A nanobody against a bacterial mRNA interferase

A lone tryptophan marked the binding site on this bacterial mRNA interferase, with a glutamate, a pair of histidines and several lysines sharing the surface. Every structure here was a model of the two proteins together, and every outcome was computed rather than measured.

The target sequence: MKSADIYWVNLDPTIGDEIKKKRPVVILNEGHQKHLKLAIVVPITSWRSKLEENPFFVTLEPSQANRLTKKSLIDCFQVRAVSHHRFLEKLGQITEKQMDLIKKSLSLILDIDPEDCE

The starting nanobody: QVQLQESGGGLEQPGGSLRLSCATSGVISSKNSMGWYRQAPGKQRELVATFFSSGDTNYADFVEGRFTISRDNAKNTVYLQMNGLRPEDTAVYYCHAFNASPDPDDANDYWGQGTQVTVSS

Predicted starting complex, target first:
Amino acid sequence: MKSADIYWVNLDPTIGDEIKKKRPVVILNEGHQKHLKLAIVVPITSWRSKLEENPFFVTLEPSQANRLTKKSLIDCFQVRAVSHHRFLEKLGQITEKQMDLIKKSLSLILDIDPEDCE
Amino acid sequence: QVQLQESGGGLEQPGGSLRLSCATSGVISSKNSMGWYRQAPGKQRELVATFFSSGDTNYADFVEGRFTISRDNAKNTVYLQMNGLRPEDTAVYYCHAFNASPDPDDANDYWGQGTQVTVSS
């Protein structure tokens, strides 16, 4: 597994408004620490028109690379660390441009000015 | 219809070995991940090992190198070789298959009926 991969993961158990169930996620960082098997991920959810203008979501169109059959949303606000043990199977991959959109959304969510990270 | 059938469970002494088998039929193929989970009485079902369609493997920390998952695609069978058995390995062991659906709302889990592994204390 590596950055930009889409994997099915089991997000349960959860509490409250934490995103739950088995869902595809985009891997942002697969984790390279020797003794810590964690990945940083953002989940994929069903597309909804009222969320298309929300800057915390990235629209994801079906493609051969991502192997989705429906228009979807990447919910960047639900970014989290997950154990590698939660991973079920690879679905596909996103593009570099889509990763850049996710990073832009995360910078807004985390109140980070991208130019400060040069 | 998808069917998963486990075998190879039984009673063993500490330090002993068992080999679990999971025969698959129906739509399960080399494109599905396969795995083993276990459930001891009064505990939640937990991951033991996964064999991804890529050929990569993943093991729970408690395995500590004692178990090996393998797959024979020609026989449509997944194995769990269990060495160095301990009393805490006593559980029902379930075969699991997952299909990476192209529909993000559609999780495709398949489970066997389970096989009992008992390690005497």

Residues were numbered sequentially along each chain, not by an antibody scheme. Each round made substitutions in the template, the best binder so far. Substituted residues were always the binder's, and the partners they touched were the target's.

Round one put glycine in place of Ser33 and glutamate in place of Asp106. The CDR1 serine had hydrogen-bonded to the target's Leu88 and Glu89, while the CDR3 aspartate only grazed Trp8. Predicted affinity fell sharply. No reliable pose emerged, though losing the serine hydroxyl was a plausible cause.

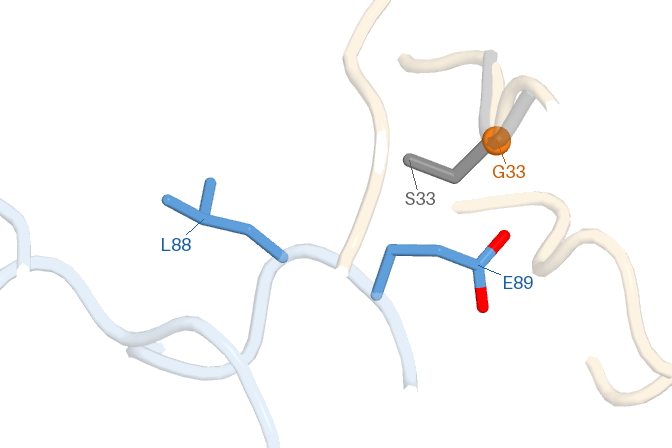
Glycine in place of Ser33, overlaid on the template's pose near Leu88 and Glu89, with the old side chain gray, the new residue orange and the target blue. Each close-up shows one of several predicted models, with close polar atoms joined by dashes; the text goes by what most predictions agree on, which may be fewer bonds.

Round two tried glutamine in place of Phe52 and glycine in place of Pro104. The CDR2 phenylalanine had rested on Phe87, Leu88 and Glu89, and the CDR3 proline on Pro24, Leu68 and Lys70. This was a far poorer predicted binder. It could not be placed with confidence, perhaps because both substitutions removed nonpolar surface.

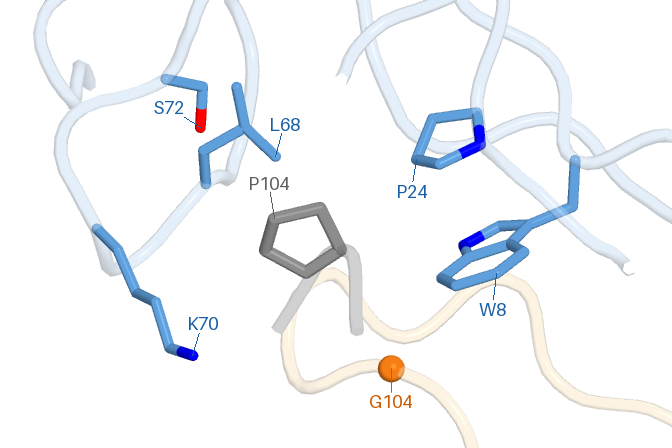
Glycine in place of Pro104, overlaid on the template's pose near the target's Pro24, Leu68 and Lys70.

Next came isoleucine in place of Phe52 and tyrosine in place of Phe98, a CDR3 residue lying against Trp8 and Leu88. Computed binding went down steeply. With no trustworthy pose, either a lost flat ring or a hydroxyl in a nonpolar contact could have been responsible.

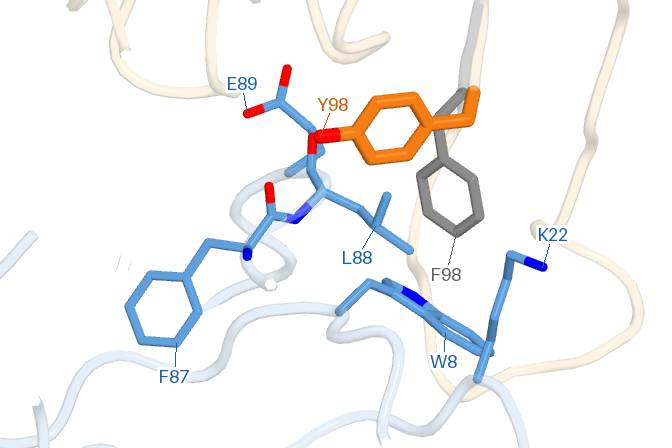
Tyrosine in place of Phe98, overlaid on the template's pose near the target's Trp8 and Leu88.

Round four put tyrosine in place of Phe52 and glycine in place of Pro102, which had touched Thr69 and bonded to it through the CDR3 backbone. Predicted affinity rose, and both substitutions entered the template. The tyrosine kept the ring's packing and added a hydrogen bond to the Phe87 backbone, while the glycine preserved the bonds to Thr69. The binder's Asp103 now bonded to Thr69 too, and its Pro104 traded Leu68 for Ile44 and Thr45. A more flexible loop may have settled better against the target.

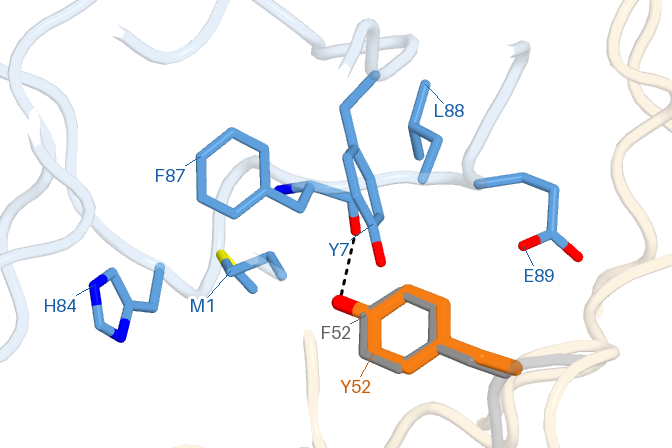
Tyrosine in place of Phe52, beside the target's Phe87, Leu88 and Glu89.

Round five brought leucine in place of Asn58 and isoleucine in place of Ala100. The CDR2 asparagine had bonded to the His84 backbone, and the CDR3 alanine had touched Glu89. The pair was predicted to be helpful and was kept. Leucine lay against His84 and His85, and isoleucine reached Trp8, Glu89 and Leu91, so broader packing apparently outweighed the lost hydrogen bond.

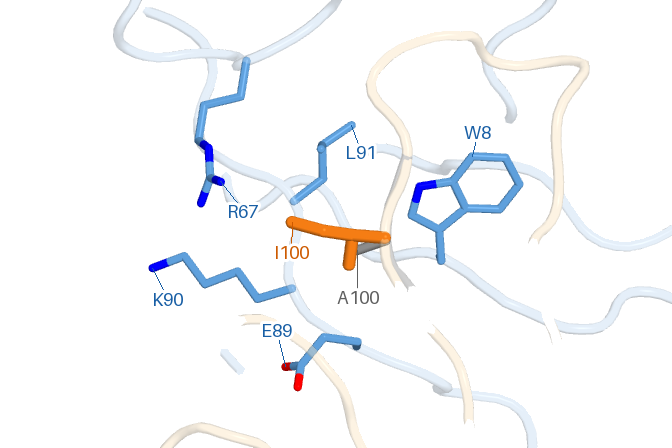
Isoleucine in place of Ala100, among the target's Trp8, Glu89 and Leu91.

Round six, in CDR1, put tyrosine in place of Asn32, which had skimmed Glu89, and threonine in place of Ser33, the partner of Leu88 and Glu89. Computed binding went down. Tyrosine found no lasting partner, and threonine bonded to both target residues but lacked serine's backbone bond to Glu89. The binder's Leu58 also left His84, suggesting a shifted fit.

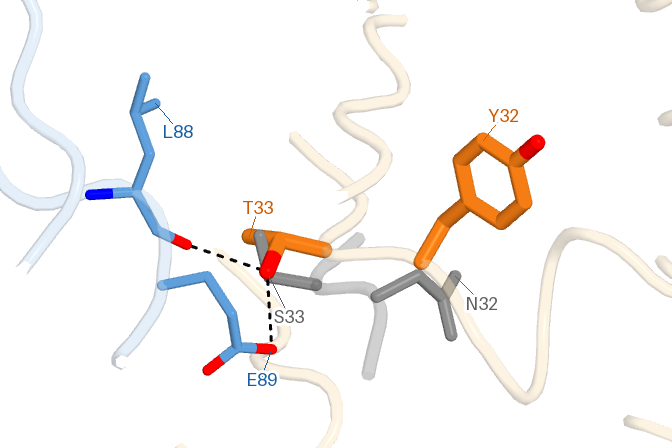
Threonine in place of Ser33 and tyrosine in place of Asn32, near the target's Leu88 and Glu89.

Round seven tried phenylalanine in place of Tyr52 and histidine in place of Tyr59. The former tyrosine had bonded to Phe87, and the latter, through its CDR2 backbone, to His85. The substitutions were predicted to be harmless, but the template stayed. Both bonds vanished while the ring's packing survived, which implied that the packing mattered more.

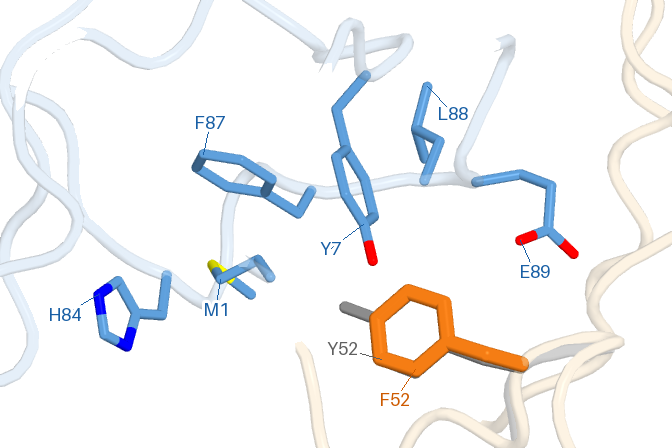
Phenylalanine in place of Tyr52, beside the target's Phe87, Leu88 and Glu89.

Round eight put tyrosine in place of Leu58, on the target's histidine pair, and glutamine in place of Gly102, whose backbone held Thr69. Predicted affinity fell a long way. No dependable pose was found, and crowding by either larger side chain remained a guess.

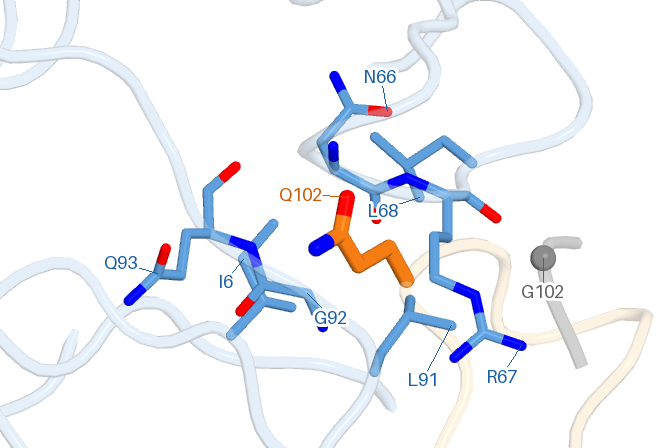
Glutamine in place of Gly102, overlaid on the template's pose near the target's Arg67, Leu68 and Leu91.

Round nine again had phenylalanine in place of Tyr52, now with serine in place of Asp105. That CDR3 aspartate had formed a salt bridge with Arg23 and a hydrogen bond with Ser46. Computed binding held about level, and neither substitution was adopted. Serine merely brushed Ser46, while phenylalanine lost the Phe87 bond but also reached Tyr7. The salt bridge may have been worth little, or new packing may have offset its loss.

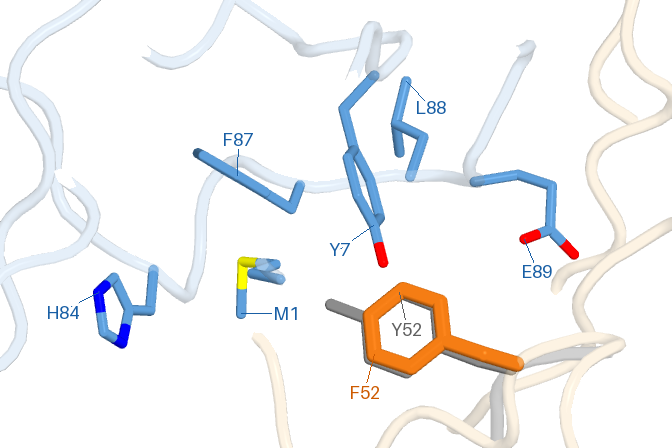
Phenylalanine in place of Tyr52, with the target's Tyr7, Phe87, Leu88 and Glu89.

Round ten put proline in place of Ile100 and tyrosine in place of Asp106. The isoleucine had contacted Trp8, Glu89 and Leu91, and the aspartate had scarcely reached Trp8. This better predicted binder became the template. Proline lay along Glu89, Lys90 and Leu91, the binder's Ser101 settled against Trp8, and the tyrosine stayed peripheral. Proline may have stiffened the loop in a useful shape, though the credit could not be divided.

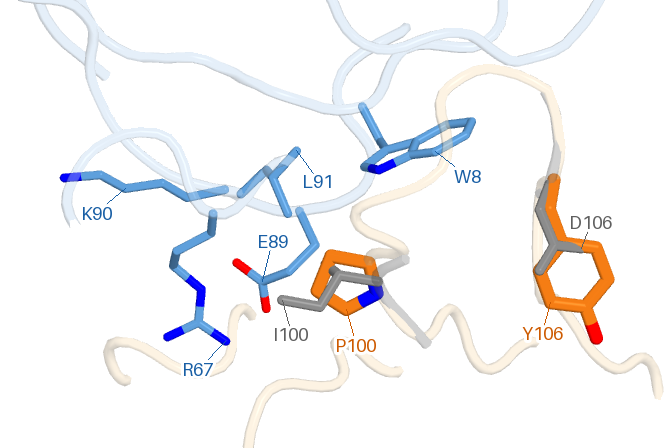
Proline in place of Ile100 and tyrosine in place of Asp106, with the target's Trp8, Glu89, Lys90 and Leu91.

Round eleven tried alanine in place of that Pro100 and glycine in place of Ala107, which had leaned on Lys22 from CDR3. The pair was predicted to destabilize the complex. Alanine touched Trp8 and Glu89 but missed Lys90 and Leu91, and glycine gave up Lys22. Reduced packing and a looser loop were both plausible costs.

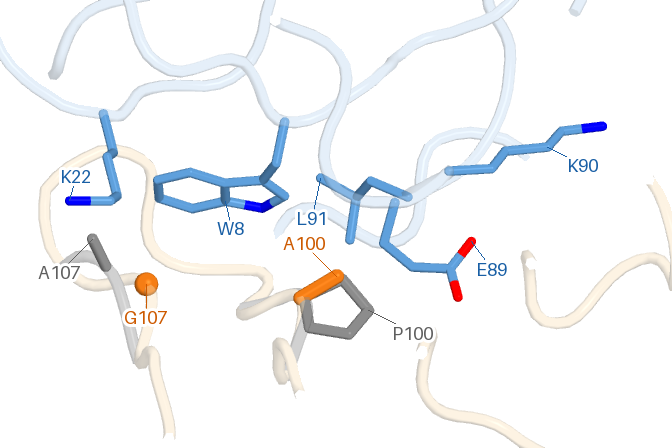
Alanine in place of Pro100 and glycine in place of Ala107, with the target's Trp8, Lys22, Glu89 and Leu91.

Round twelve combined alanine in place of Ser33 with valine in place of Gly102, at the hydrogen bonds to Leu88 and Glu89 and to Thr69, respectively. Computed binding went far down, leaving no credible pose. Alanine lacked the hydroxyl, and branched valine may have strained the loop.

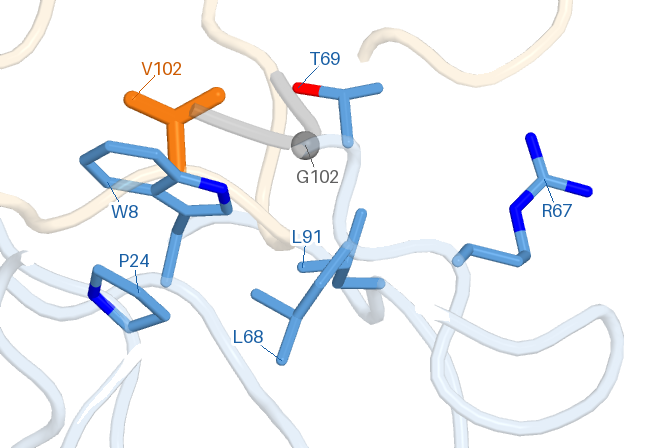
Valine in place of Gly102, overlaid on the template's pose near the target's Trp8, Leu68 and Thr69.

Round thirteen put isoleucine in place of both Leu58, on the histidines, and Gly102, on Thr69. The result was a much poorer predicted binder. Ile58 retained only His85, Ile102 lost the bonds to Thr69, and the binder's Ser101 came away from Trp8. Since proline had kept those bonds at position 102, the trouble there was probably projecting bulk or backbone shape.

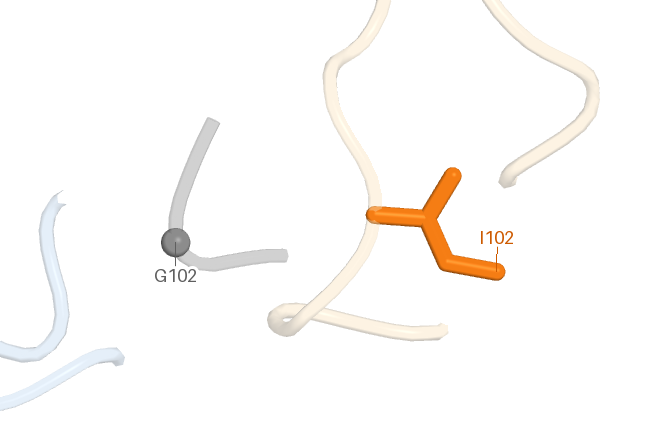
Isoleucine in place of Gly102, with the template overlaid on the variant's pose.

Round fourteen brought tyrosine in place of Ser33, on Leu88 and Glu89, and methionine in place of His96, a CDR3 residue at the fringe of Leu88. Predicted affinity fell. Methionine remained marginal, while tyrosine touched both of serine's partners without bonding to either. Packing seemed an inadequate replacement for those hydrogen bonds.

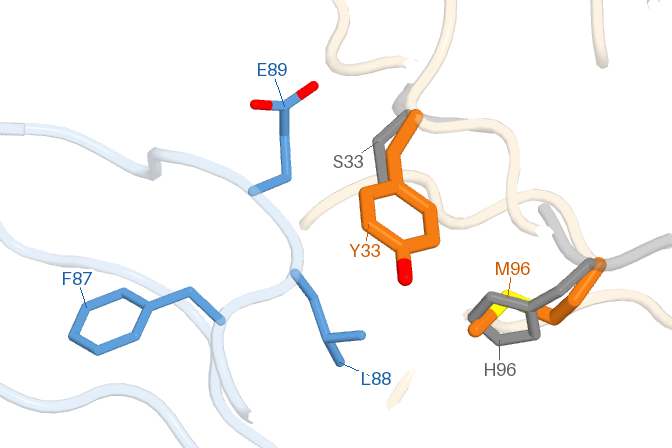
Tyrosine in place of Ser33 and methionine in place of His96, near the target's Phe87, Leu88 and Glu89.

Round fifteen put methionine in place of Tyr52, spanning Phe87 to Glu89, and leucine in place of Tyr59, by then only grazing Lys37 and His85. Predicted affinity was essentially unchanged, and the template stood. Methionine fitted against Tyr7, Phe87 and Leu88, and leucine's backbone bonded to His85. A flexible nonpolar chain could apparently stand in for the ring.

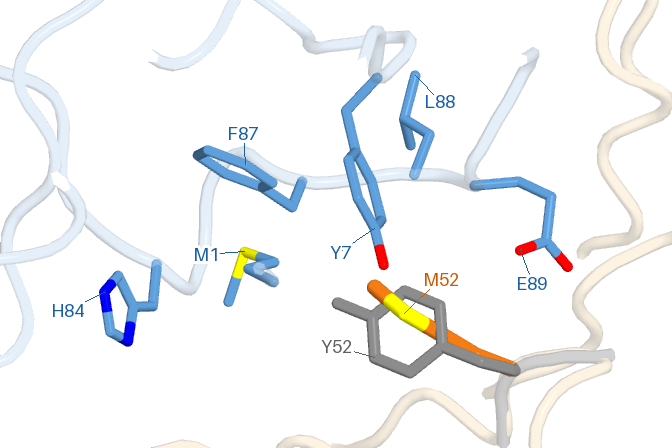
Methionine in place of Tyr52, beside the target's Tyr7, Phe87 and Leu88.

Round sixteen tried methionine in place of the hydrogen-bonding Ser33 and histidine in place of Asp109, CDR3's salt-bridge partner for Lys22. Together they were predicted to be very harmful. Methionine rested on Leu88 and Glu89, and histidine on Lys22 and Leu88, but the hydrogen bonds and charge pairing were gone, which probably explained much of the loss.

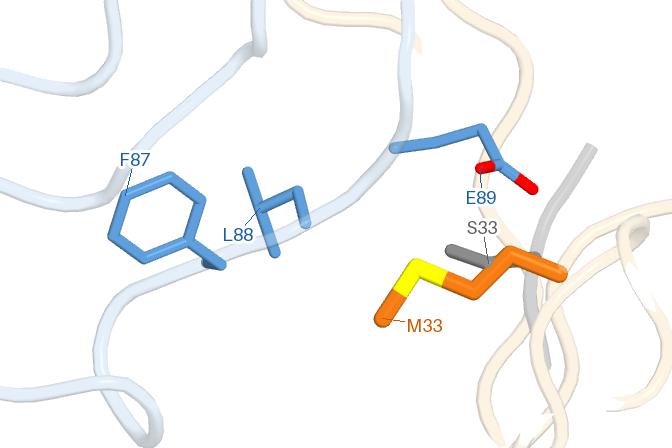
Methionine in place of Ser33, near the target's Phe87, Leu88 and Glu89.

Round seventeen paired threonine in place of Ser33 with glutamate in place of Asp103, which had a salt bridge to Lys70 and a backbone bond to Thr69. Computed binding went down heavily. The salt bridge survived, but that backbone bond disappeared, as did those from binder positions 33 and 53 to Glu89. Even conservative substitutions seemed able to disturb the backbone's fit.

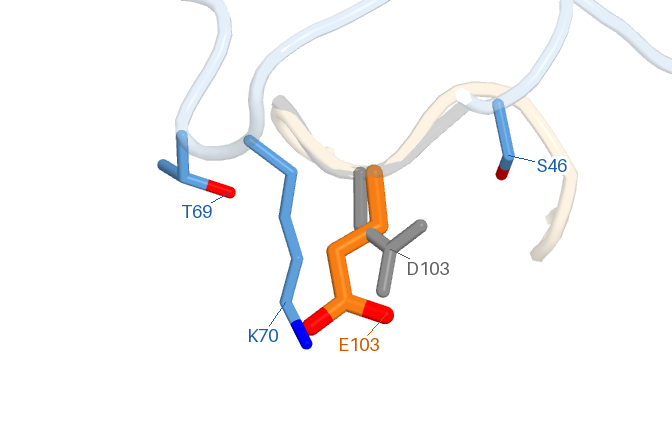
Glutamate in place of Asp103, near the target's Ser46, Thr69 and Lys70.

The best design was therefore the template from round ten, a far better predicted binder than the start. It carried Tyr52, Leu58, Pro100, Gly102 and Tyr106.

Its sequence: QVQLQESGGGLEQPGGSLRLSCATSGVISSKNSMGWYRQAPGKQRELVATFYSSGDTLYADFVEGRFTISRDNAKNTVYLQMNGLRPEDTAVYYCHAFNPSGDPDYANDYWGQGTQVTVSS

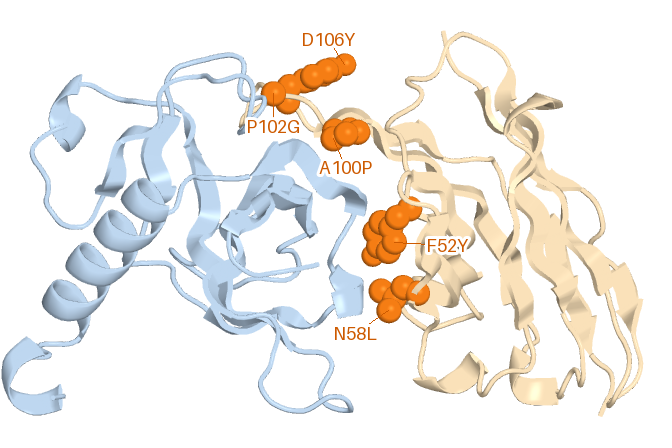
The whole final complex, with the target pale blue, the binder pale orange and the side chains that differed from the start as orange spheres.

Overall, the predictions favored nonpolar packing around a closely fitted set of hydrogen bonds. On the binder, that meant an aromatic ring or methionine at 52 against the target's Phe87 and Leu88, leucine at 58 against the histidines, phenylalanine at 98 against Trp8, and proline at 100 along Glu89 to Leu91. Serine at 33 and glycine at 102 supplied bonds to the target's backbone, Pro104 added packing, and aspartates at 103 and 109 met the target's Lys70 and Lys22. Binder positions 59, 105 and 106 looked more forgiving.

The predictions disfavored replacing Ser33, placing bulky side chains at 102, and trimming CDR3's packing residues. Because substitutions always came in pairs, each of these preferences remained an inference, firmest where the pattern recurred with different partners.